The starting design was a 76-residue, four-helix minibinder that sat against bacterial Fnr, the fumarate/nitrate reduction transcriptional regulator. Its first helix lay between the target's strands and one target helix, which the other three binder helices also touched. Every structure and outcome here was predicted by computer, and none was measured.

Fnr sequence: AIHCQDCSISQLCIPFTLNESELDQLDQIIERKKPIQKGQELFKAGDELRSLYAIRSGTIKSYTITEQGDEQITAFHLAGDLVGFDAITGDQHPSFAQALETSMVCEIPYEILGDLSGKMPKLRQQIMRLMSNEIKGDQEMILLLSKKNAEERLAAFLYNLSTRFS

Starting binder: DLRRQIRAIIENAARLIPPDDEEDSRRIRRMAARLAKNSRGNLFDLLRDLRRARSESSSPAEADAAAVEVVRRYAQ

Predicted structure:
Amino acid sequence: AIHCQDCSISQLCIPFTLNESELDQLDQIIERKKPIQKGQELFKAGDELRSLYAIRSGTIKSYTITEQGDEQITAFHLAGDLVGFDAITGDQHPSFAQALETSMVCEIPYEILGDLSGKMPKLRQQIMRLMSNEIKGDQEMILLLSKKNAEERLAAFLYNLSTRFS
Amino acid sequence: DLRRQIRAIIENAARLIPPDDEEDSRRIRRMAARLAKNSRGNLFDLLRDLRRARSESSSPAEADAAAVEVVRRYAQ
Repeated sequence: AIHCQDCSISQLCIPFTLNESELDQLDQIIERKKPIQKGQELFKAGDELRSLYAIRSGTIKSYTITEQGDEQITAFHLAGDLVGFDAITGDQHPSFAQALETSMVCEIPYEILGDLSGKMPKLRQQIMRLMSNEIKGDQEMILLLSKKNAEERLAAFLYNLSTRFS
Repeated sequence: DLRRQIRAIIENAARLIPPDDEEDSRRIRRMAARLAKNSRGNLFDLLRDLRRARSESSSPAEADAAAVEVVRRYAQ
């Protein structure tokens, strides 16, 4: 049988701040998932908020559908990202998440994560940091879209991407 | 594989960046496709050259122009 530590939250950004006991508590609530294949959706707009999703490997795009029916990508998610934060406000996913390649994710039940973060200050702090990083990324995208022509946008996007790969 | 991840992102980058008009749309799609088609190693060199171009620029306008030139060079 696959051990929780092999497919657990310890392989994400969150573990850097948690002790062994805290990691064990999180590993107990994590629901392991089969690989998500290219083109499969992790969730769709309108889906009820049940879980947040931790990316272990692969690449996930987040997008919304404009009033004109066009897809607007809002983010690319890689290993270490936690996906689904935008559903918390309304208890429902406002966006889509789709795999661009075979990806491995861990499903973390939101209600239980909420309970644990109330008892584990380091977990709460890490979740807040991850949310803050997503807000910062969104703000960078707003500047890119508001100040640059299409070629400058592509170049700026690729530059920002370079900071994610080291 | 990291190279596979970068290529997958680049293949989708045109949909992240809405064009100003249809001519821009075709140009950006061609650029993204050529960047994604370029061989292994070139993608890492592209990212490195973008970082260098920005670090060597003295103004935001100069940085944007330098970055565009790097992208155009790799998309030929």

Binder Ile9, Ile10, Ala13 and Leu16 covered a hydrophobic patch including Fnr Phe76, Phe157, Leu158 and Leu161. Around it, binder Arg4 paired with Fnr Glu101, binder Arg27 and Arg72 with Fnr Glu151, and binder Asp64 with Fnr Lys148. All mutations were in the binder, and each variant was built on and compared with the working design, the best so far.

Pairing p.Arg15Gln with p.Leu47Tyr had a neutral predicted effect. Binder Arg15 had been attracted to Fnr Glu71 but close to the positive Fnr Lys61, whereas glutamine hydrogen-bonded to that lysine. Losing both an attraction and a repulsion may have evened out. The tyrosine kept leucine's contact with Fnr Ser162.

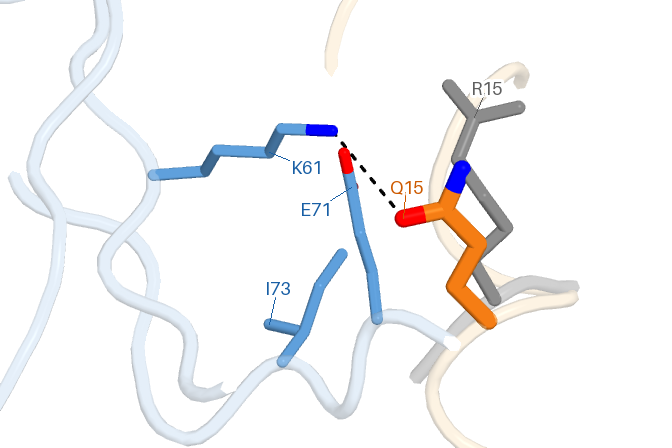
Binder p.Arg15Gln, with the old side chain gray, the new one orange, and Fnr Lys61, Glu71 and Ile73 blue. These views use one predicted model apiece and draw its polar contacts as dashes; the text follows the consensus of the predictions, so the two can differ.

For p.Leu35Tyr with p.Arg72Val, the predicted effect was strongly negative. The binder could no longer be placed reliably. Valine cannot form arginine's salt bridge to Fnr Glu151, and tyrosine may have crowded the space near Fnr Leu154 and Leu158, but either explanation is conjecture.

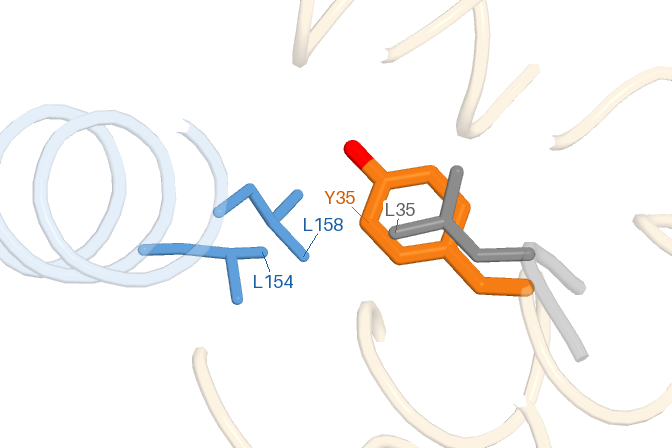
Binder p.Leu35Tyr with Fnr Leu154 and Leu158.

The predicted effect of p.Leu35Val with p.Leu46Trp was negative. Both leucines had only grazed the target. Tryptophan now pressed against Fnr Leu158, while valine remained marginal. The added contact does not explain the decline, which might reflect disturbed packing within the binder.

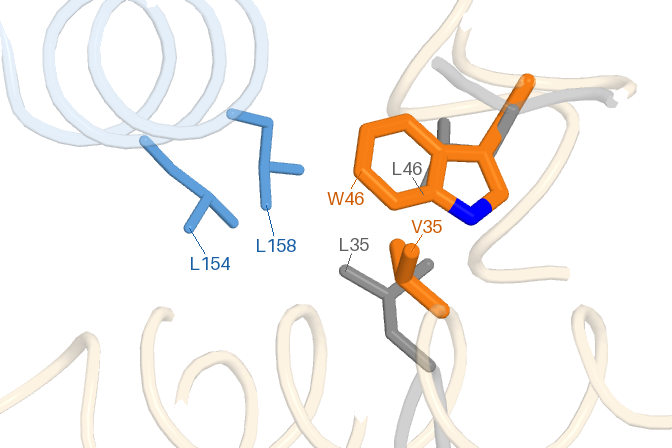
Binder p.Leu35Val and p.Leu46Trp with Fnr Leu154 and Leu158.

Together, p.Leu2Asp and p.Arg51Thr left the prediction essentially unchanged. Aspartate still met Fnr Phe165, while threonine largely gave up arginine's contacts with Fnr Tyr159 and Ser162. Neither original side chain appeared essential.

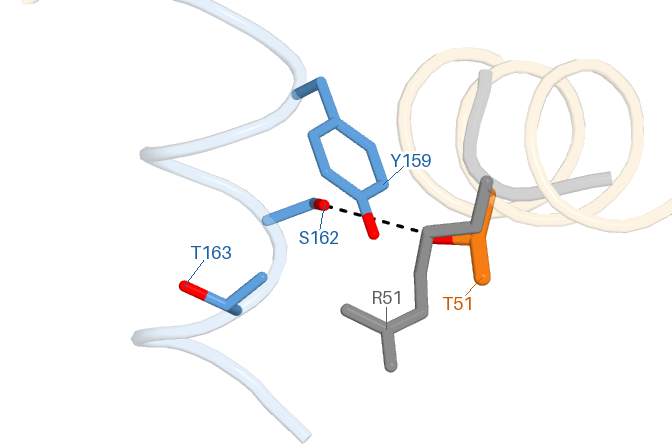
Binder p.Arg51Thr near Fnr Tyr159, Ser162 and Thr163.

Combining p.Ile17Phe and p.Leu50Lys had a negative predicted effect. Phenylalanine added Fnr Leu145 to isoleucine's contacts, but the neighboring binder Pro18 lost its backbone hydrogen bond to Fnr Arg153. Lysine gave up leucine's contact with Fnr Leu158, and its charge may have suited that nonpolar site poorly.

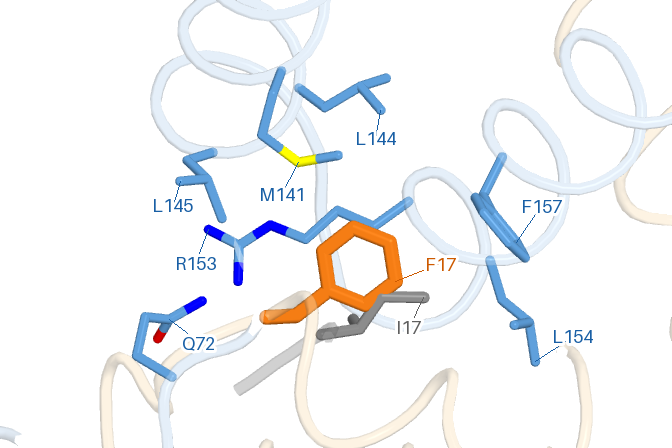
Binder p.Ile17Phe among Fnr Leu145, Arg153, Leu154 and Phe157.

With p.Ile6Ser and p.Val68Asn came a large negative predicted effect. No dependable binding arrangement emerged. Isoleucine had rested on Fnr Phe165 and valine against Fnr Glu151 and Glu152, so the polar replacements may have loosened two separate parts of the interface at once.

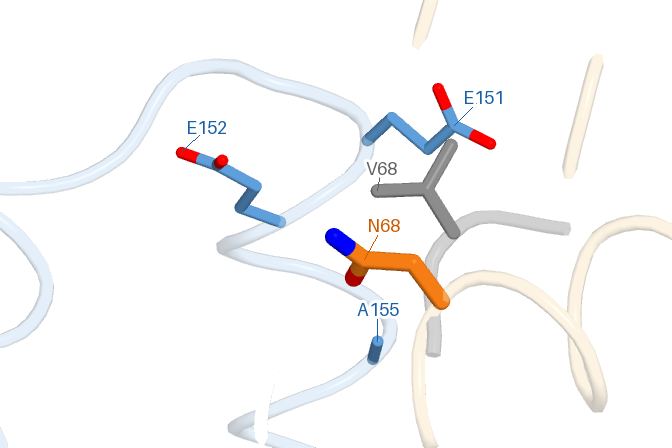
Binder p.Val68Asn with Fnr Glu151, Glu152 and Ala155.

The variant carrying p.Ile6Asp and p.Ile17Glu came out negative in the prediction. Aspartate only brushed Fnr Phe165, and glutamate lost Fnr Leu154 while touching Fnr Arg153 without forming a salt bridge. Both placed charge beside hydrophobic surface, probably at a cost in shedding water.

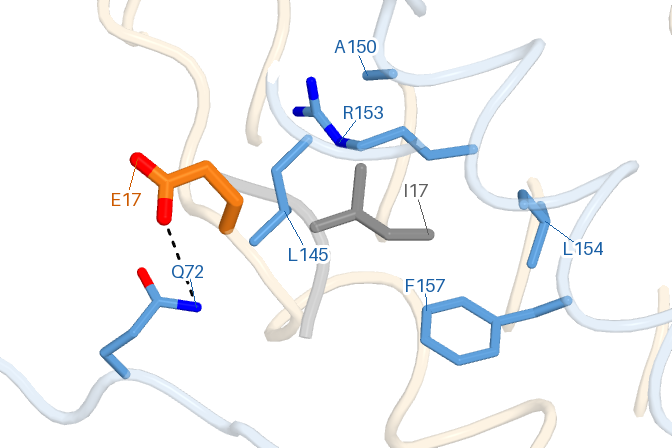
Binder p.Ile17Glu beside Fnr Arg153, Leu154 and Phe157.

Introducing p.Leu16Phe and p.Ile17Thr made little predicted difference. Phenylalanine met the same hydrophobic group as leucine, Fnr Ile73, Phe76, Met141 and Phe157, though the backbone hydrogen bond to Fnr Gln72 disappeared. Threonine scarcely reached Fnr Arg153, suggesting that a small uncharged residue was tolerable there, at least beside phenylalanine.

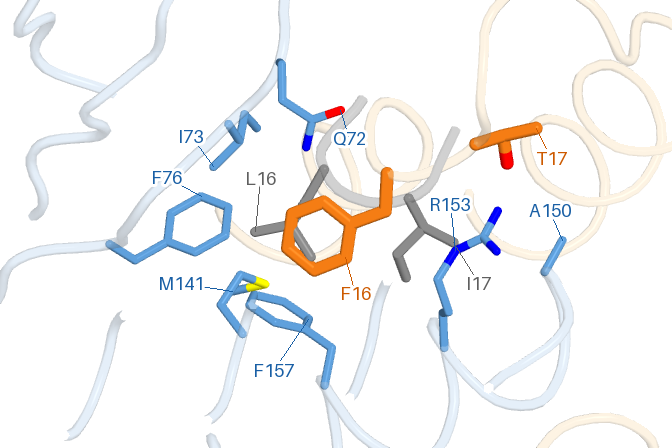
Binder p.Leu16Phe and p.Ile17Thr with Fnr Ile73, Phe76, Met141, Arg153 and Phe157.

The predicted effect of p.Gln5Asn plus p.Leu16Trp was neutral. Asparagine hydrogen-bonded to Fnr Thr59 in place of the Fnr Gly58 backbone. Tryptophan kept leucine's contacts and also reached Fnr Thr74 and Leu144, but covering more surface brought this pair no net advantage.

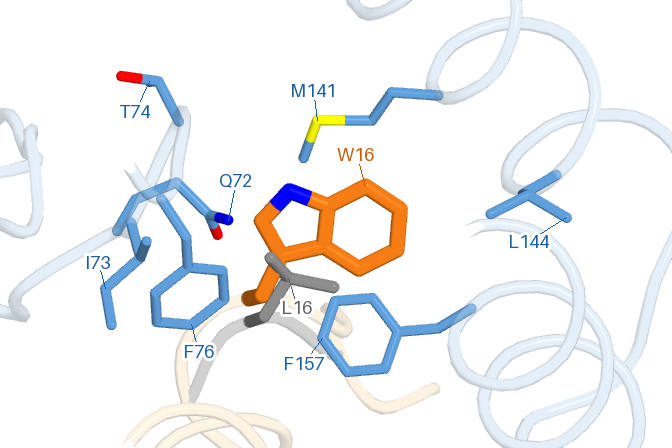
Binder p.Leu16Trp among Fnr Ile73, Thr74, Phe76, Met141 and Leu144.

Making p.Ala8Leu alongside p.Arg54Gln had a positive predicted effect, and this variant replaced the start as the working design. Alanine had hardly reached Fnr Leu100, whereas the longer leucine lay against Fnr Glu101. Glutamine preserved contact with Fnr Tyr159 while removing a positive charge near Fnr Lys148. Added packing, reduced repulsion or both could account for the gain.

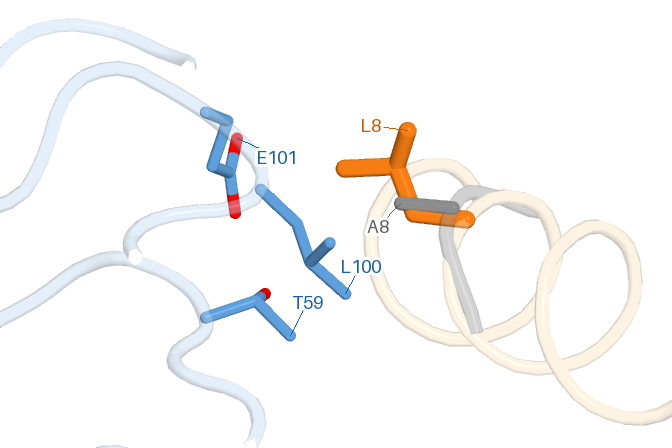
Binder p.Ala8Leu near Fnr Thr59, Leu100 and Glu101.

For p.Pro18Ile with p.Pro19Arg, the predicted effect was positive, and both were carried forward. Their own contacts do not explain it: isoleucine only skimmed Fnr Arg153, and arginine traded proline's contact with Fnr Asp70 for a place near that same positive Arg153. However, Fnr Arg153 gained a salt bridge from binder Glu22 and a hydrogen bond to the backbone of binder Ile17. Removing the rigid prolines may have let the loop settle differently.

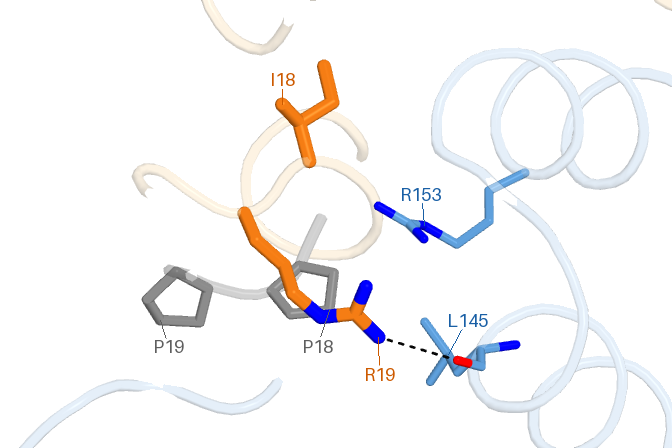
Binder p.Pro18Ile and p.Pro19Arg near Fnr Leu145 and Arg153, with the old binder overlaid on the new pose.

A variant with p.Gln5Leu and p.Met31Arg had a negative predicted effect. Leucine exchanged glutamine's hydrogen bonds to Fnr Gly58 and Thr59 for nonpolar contact with Fnr Thr59, Leu78 and Phe165. Arginine formed a salt bridge to Fnr Glu151, which methionine had only grazed. The lost hydrogen bonds may have outweighed these gains.

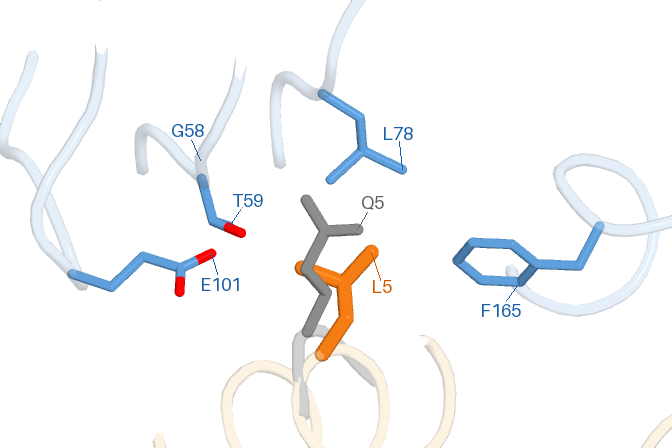
Binder p.Gln5Leu with Fnr Gly58, Thr59, Leu78 and Phe165.

With p.Leu16Met and p.Glu22Gln, the prediction stayed about level. Methionine extended leucine's contacts to Fnr Thr74, Phe76 and Phe157, while glutamine lost the salt bridge to Fnr Arg153. The changes may have offset each other, or neither may have mattered much.

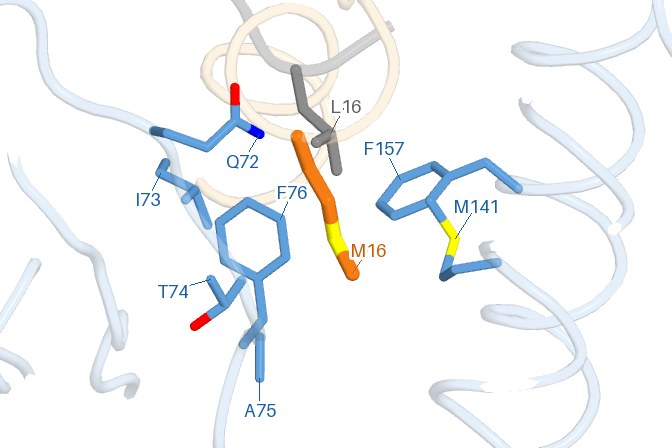
Binder p.Leu16Met among Fnr Ile73, Thr74, Phe76, Met141 and Phe157.

When p.Glu22Pro accompanied p.Asp64Thr, the predicted effect was negative. Proline removed the salt bridge to Fnr Arg153, and threonine reduced the one with Fnr Lys148 to a hydrogen bond. Relief from repulsion by Fnr Glu152 apparently did not compensate, and proline may also have constrained the loop.

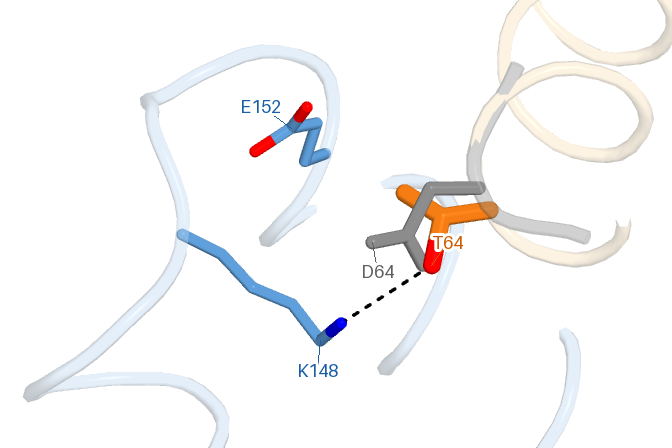
Binder p.Asp64Thr beside Fnr Lys148 and Glu152.

The double mutation p.Ile6Trp and p.Ile17Trp was negative in its predicted effect. Binder Trp6 kept Fnr Phe165 and added Fnr Leu158, Leu161 and Ser162. Binder Trp17 lay against Fnr Met141, Leu144 and Phe157 instead of Fnr Arg153 and Leu154. The broader contact does not explain the decline, though the bulky rings may have strained the fit.

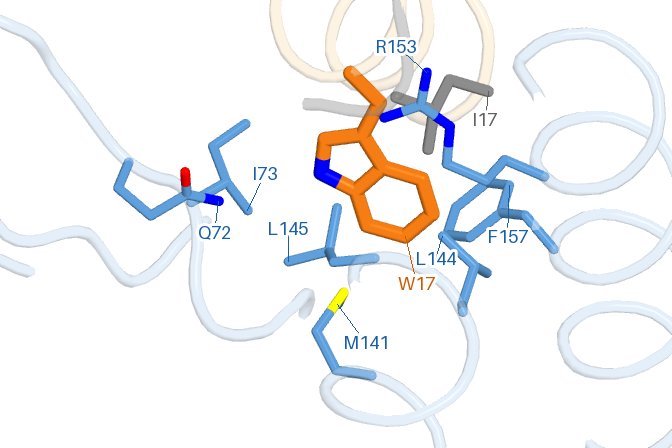
Binder p.Ile17Trp among Fnr Met141, Leu144, Arg153 and Phe157.

Coupling p.Arg15Leu with p.Asp64Thr gave a negative predicted effect. Leucine touched Fnr Ile73 but lacked the salt bridge that arginine made to Fnr Glu71 in the working design. Threonine again replaced the salt bridge to Fnr Lys148 with a hydrogen bond. Two setbacks sharing this mutation suggest that the aspartate mattered, although it was never changed alone.

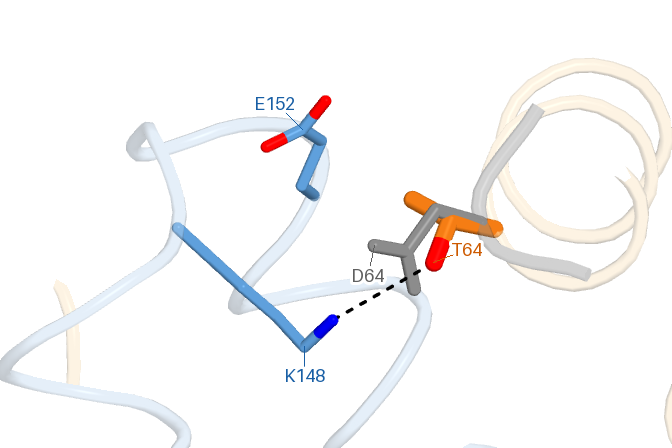
Binder p.Asp64Thr with Fnr Lys148 and Glu152.

Joining p.Leu16Ala with p.Leu47Phe produced a positive predicted effect, and both entered the working design. Alanine gave up Fnr Met141, kept Fnr Ile73 and gained a backbone hydrogen bond to Fnr Gln72, while the backbones of binder Arg15 and Fnr Ile73 also bonded. Phenylalanine reached Fnr Leu161 and Phe165, whereas leucine and the earlier tyrosine had met only Fnr Ser162. A closer backbone fit, extra hydrophobic contact or both may have helped.

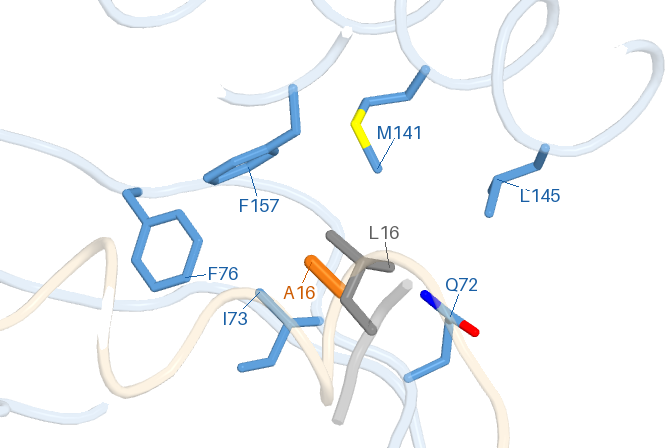
Binder p.Leu16Ala with Fnr Gln72, Ile73, Phe76 and Met141.

This variant was the best overall, carrying p.Ala8Leu, p.Leu16Ala, p.Pro18Ile, p.Pro19Arg, p.Leu47Phe and p.Arg54Gln. Their combined predicted effect against the start was strongly positive, and the interface was modelled with confidence.

Final binder: DLRRQIRLIIENAARAIIRDDEEDSRRIRRMAARLAKNSRGNLFDLFRDLRRAQSESSSPAEADAAAVEVVRRYAQ

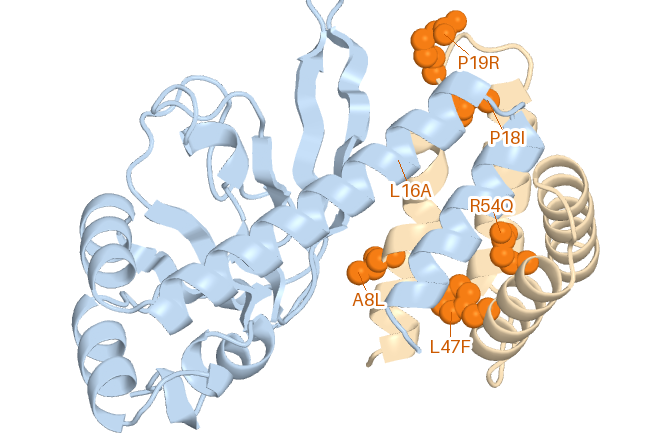
The final complex, with Fnr pale blue, the binder pale orange and the side chains that differ from the start as orange spheres.

The predictions favored a binder whose nonpolar Ile6, Ile9, Ile10, Ala13, Ile17, Phe47, Leu50 and Val71 covered Fnr Phe76 and the helix face from Fnr Leu154 to Phe165, with binder Val68 alongside. Around this core, they favored a hydrogen-bonding amide at binder position 5, leucine at 8 and neutral glutamine at 54, with binder Asp64 facing Fnr Lys148 and binder Arg72 facing Fnr Glu151. Binder position 16 accepted nonpolar residues from alanine to tryptophan, and the following loop fared better with its two prolines replaced. They disfavored variants with polar residues at binder positions 6 and 68, charge at 17 or 50, tryptophan at both 6 and 17, or a replacement for binder Leu35. Because mutations always came in pairs, each single-position preference remains an inference.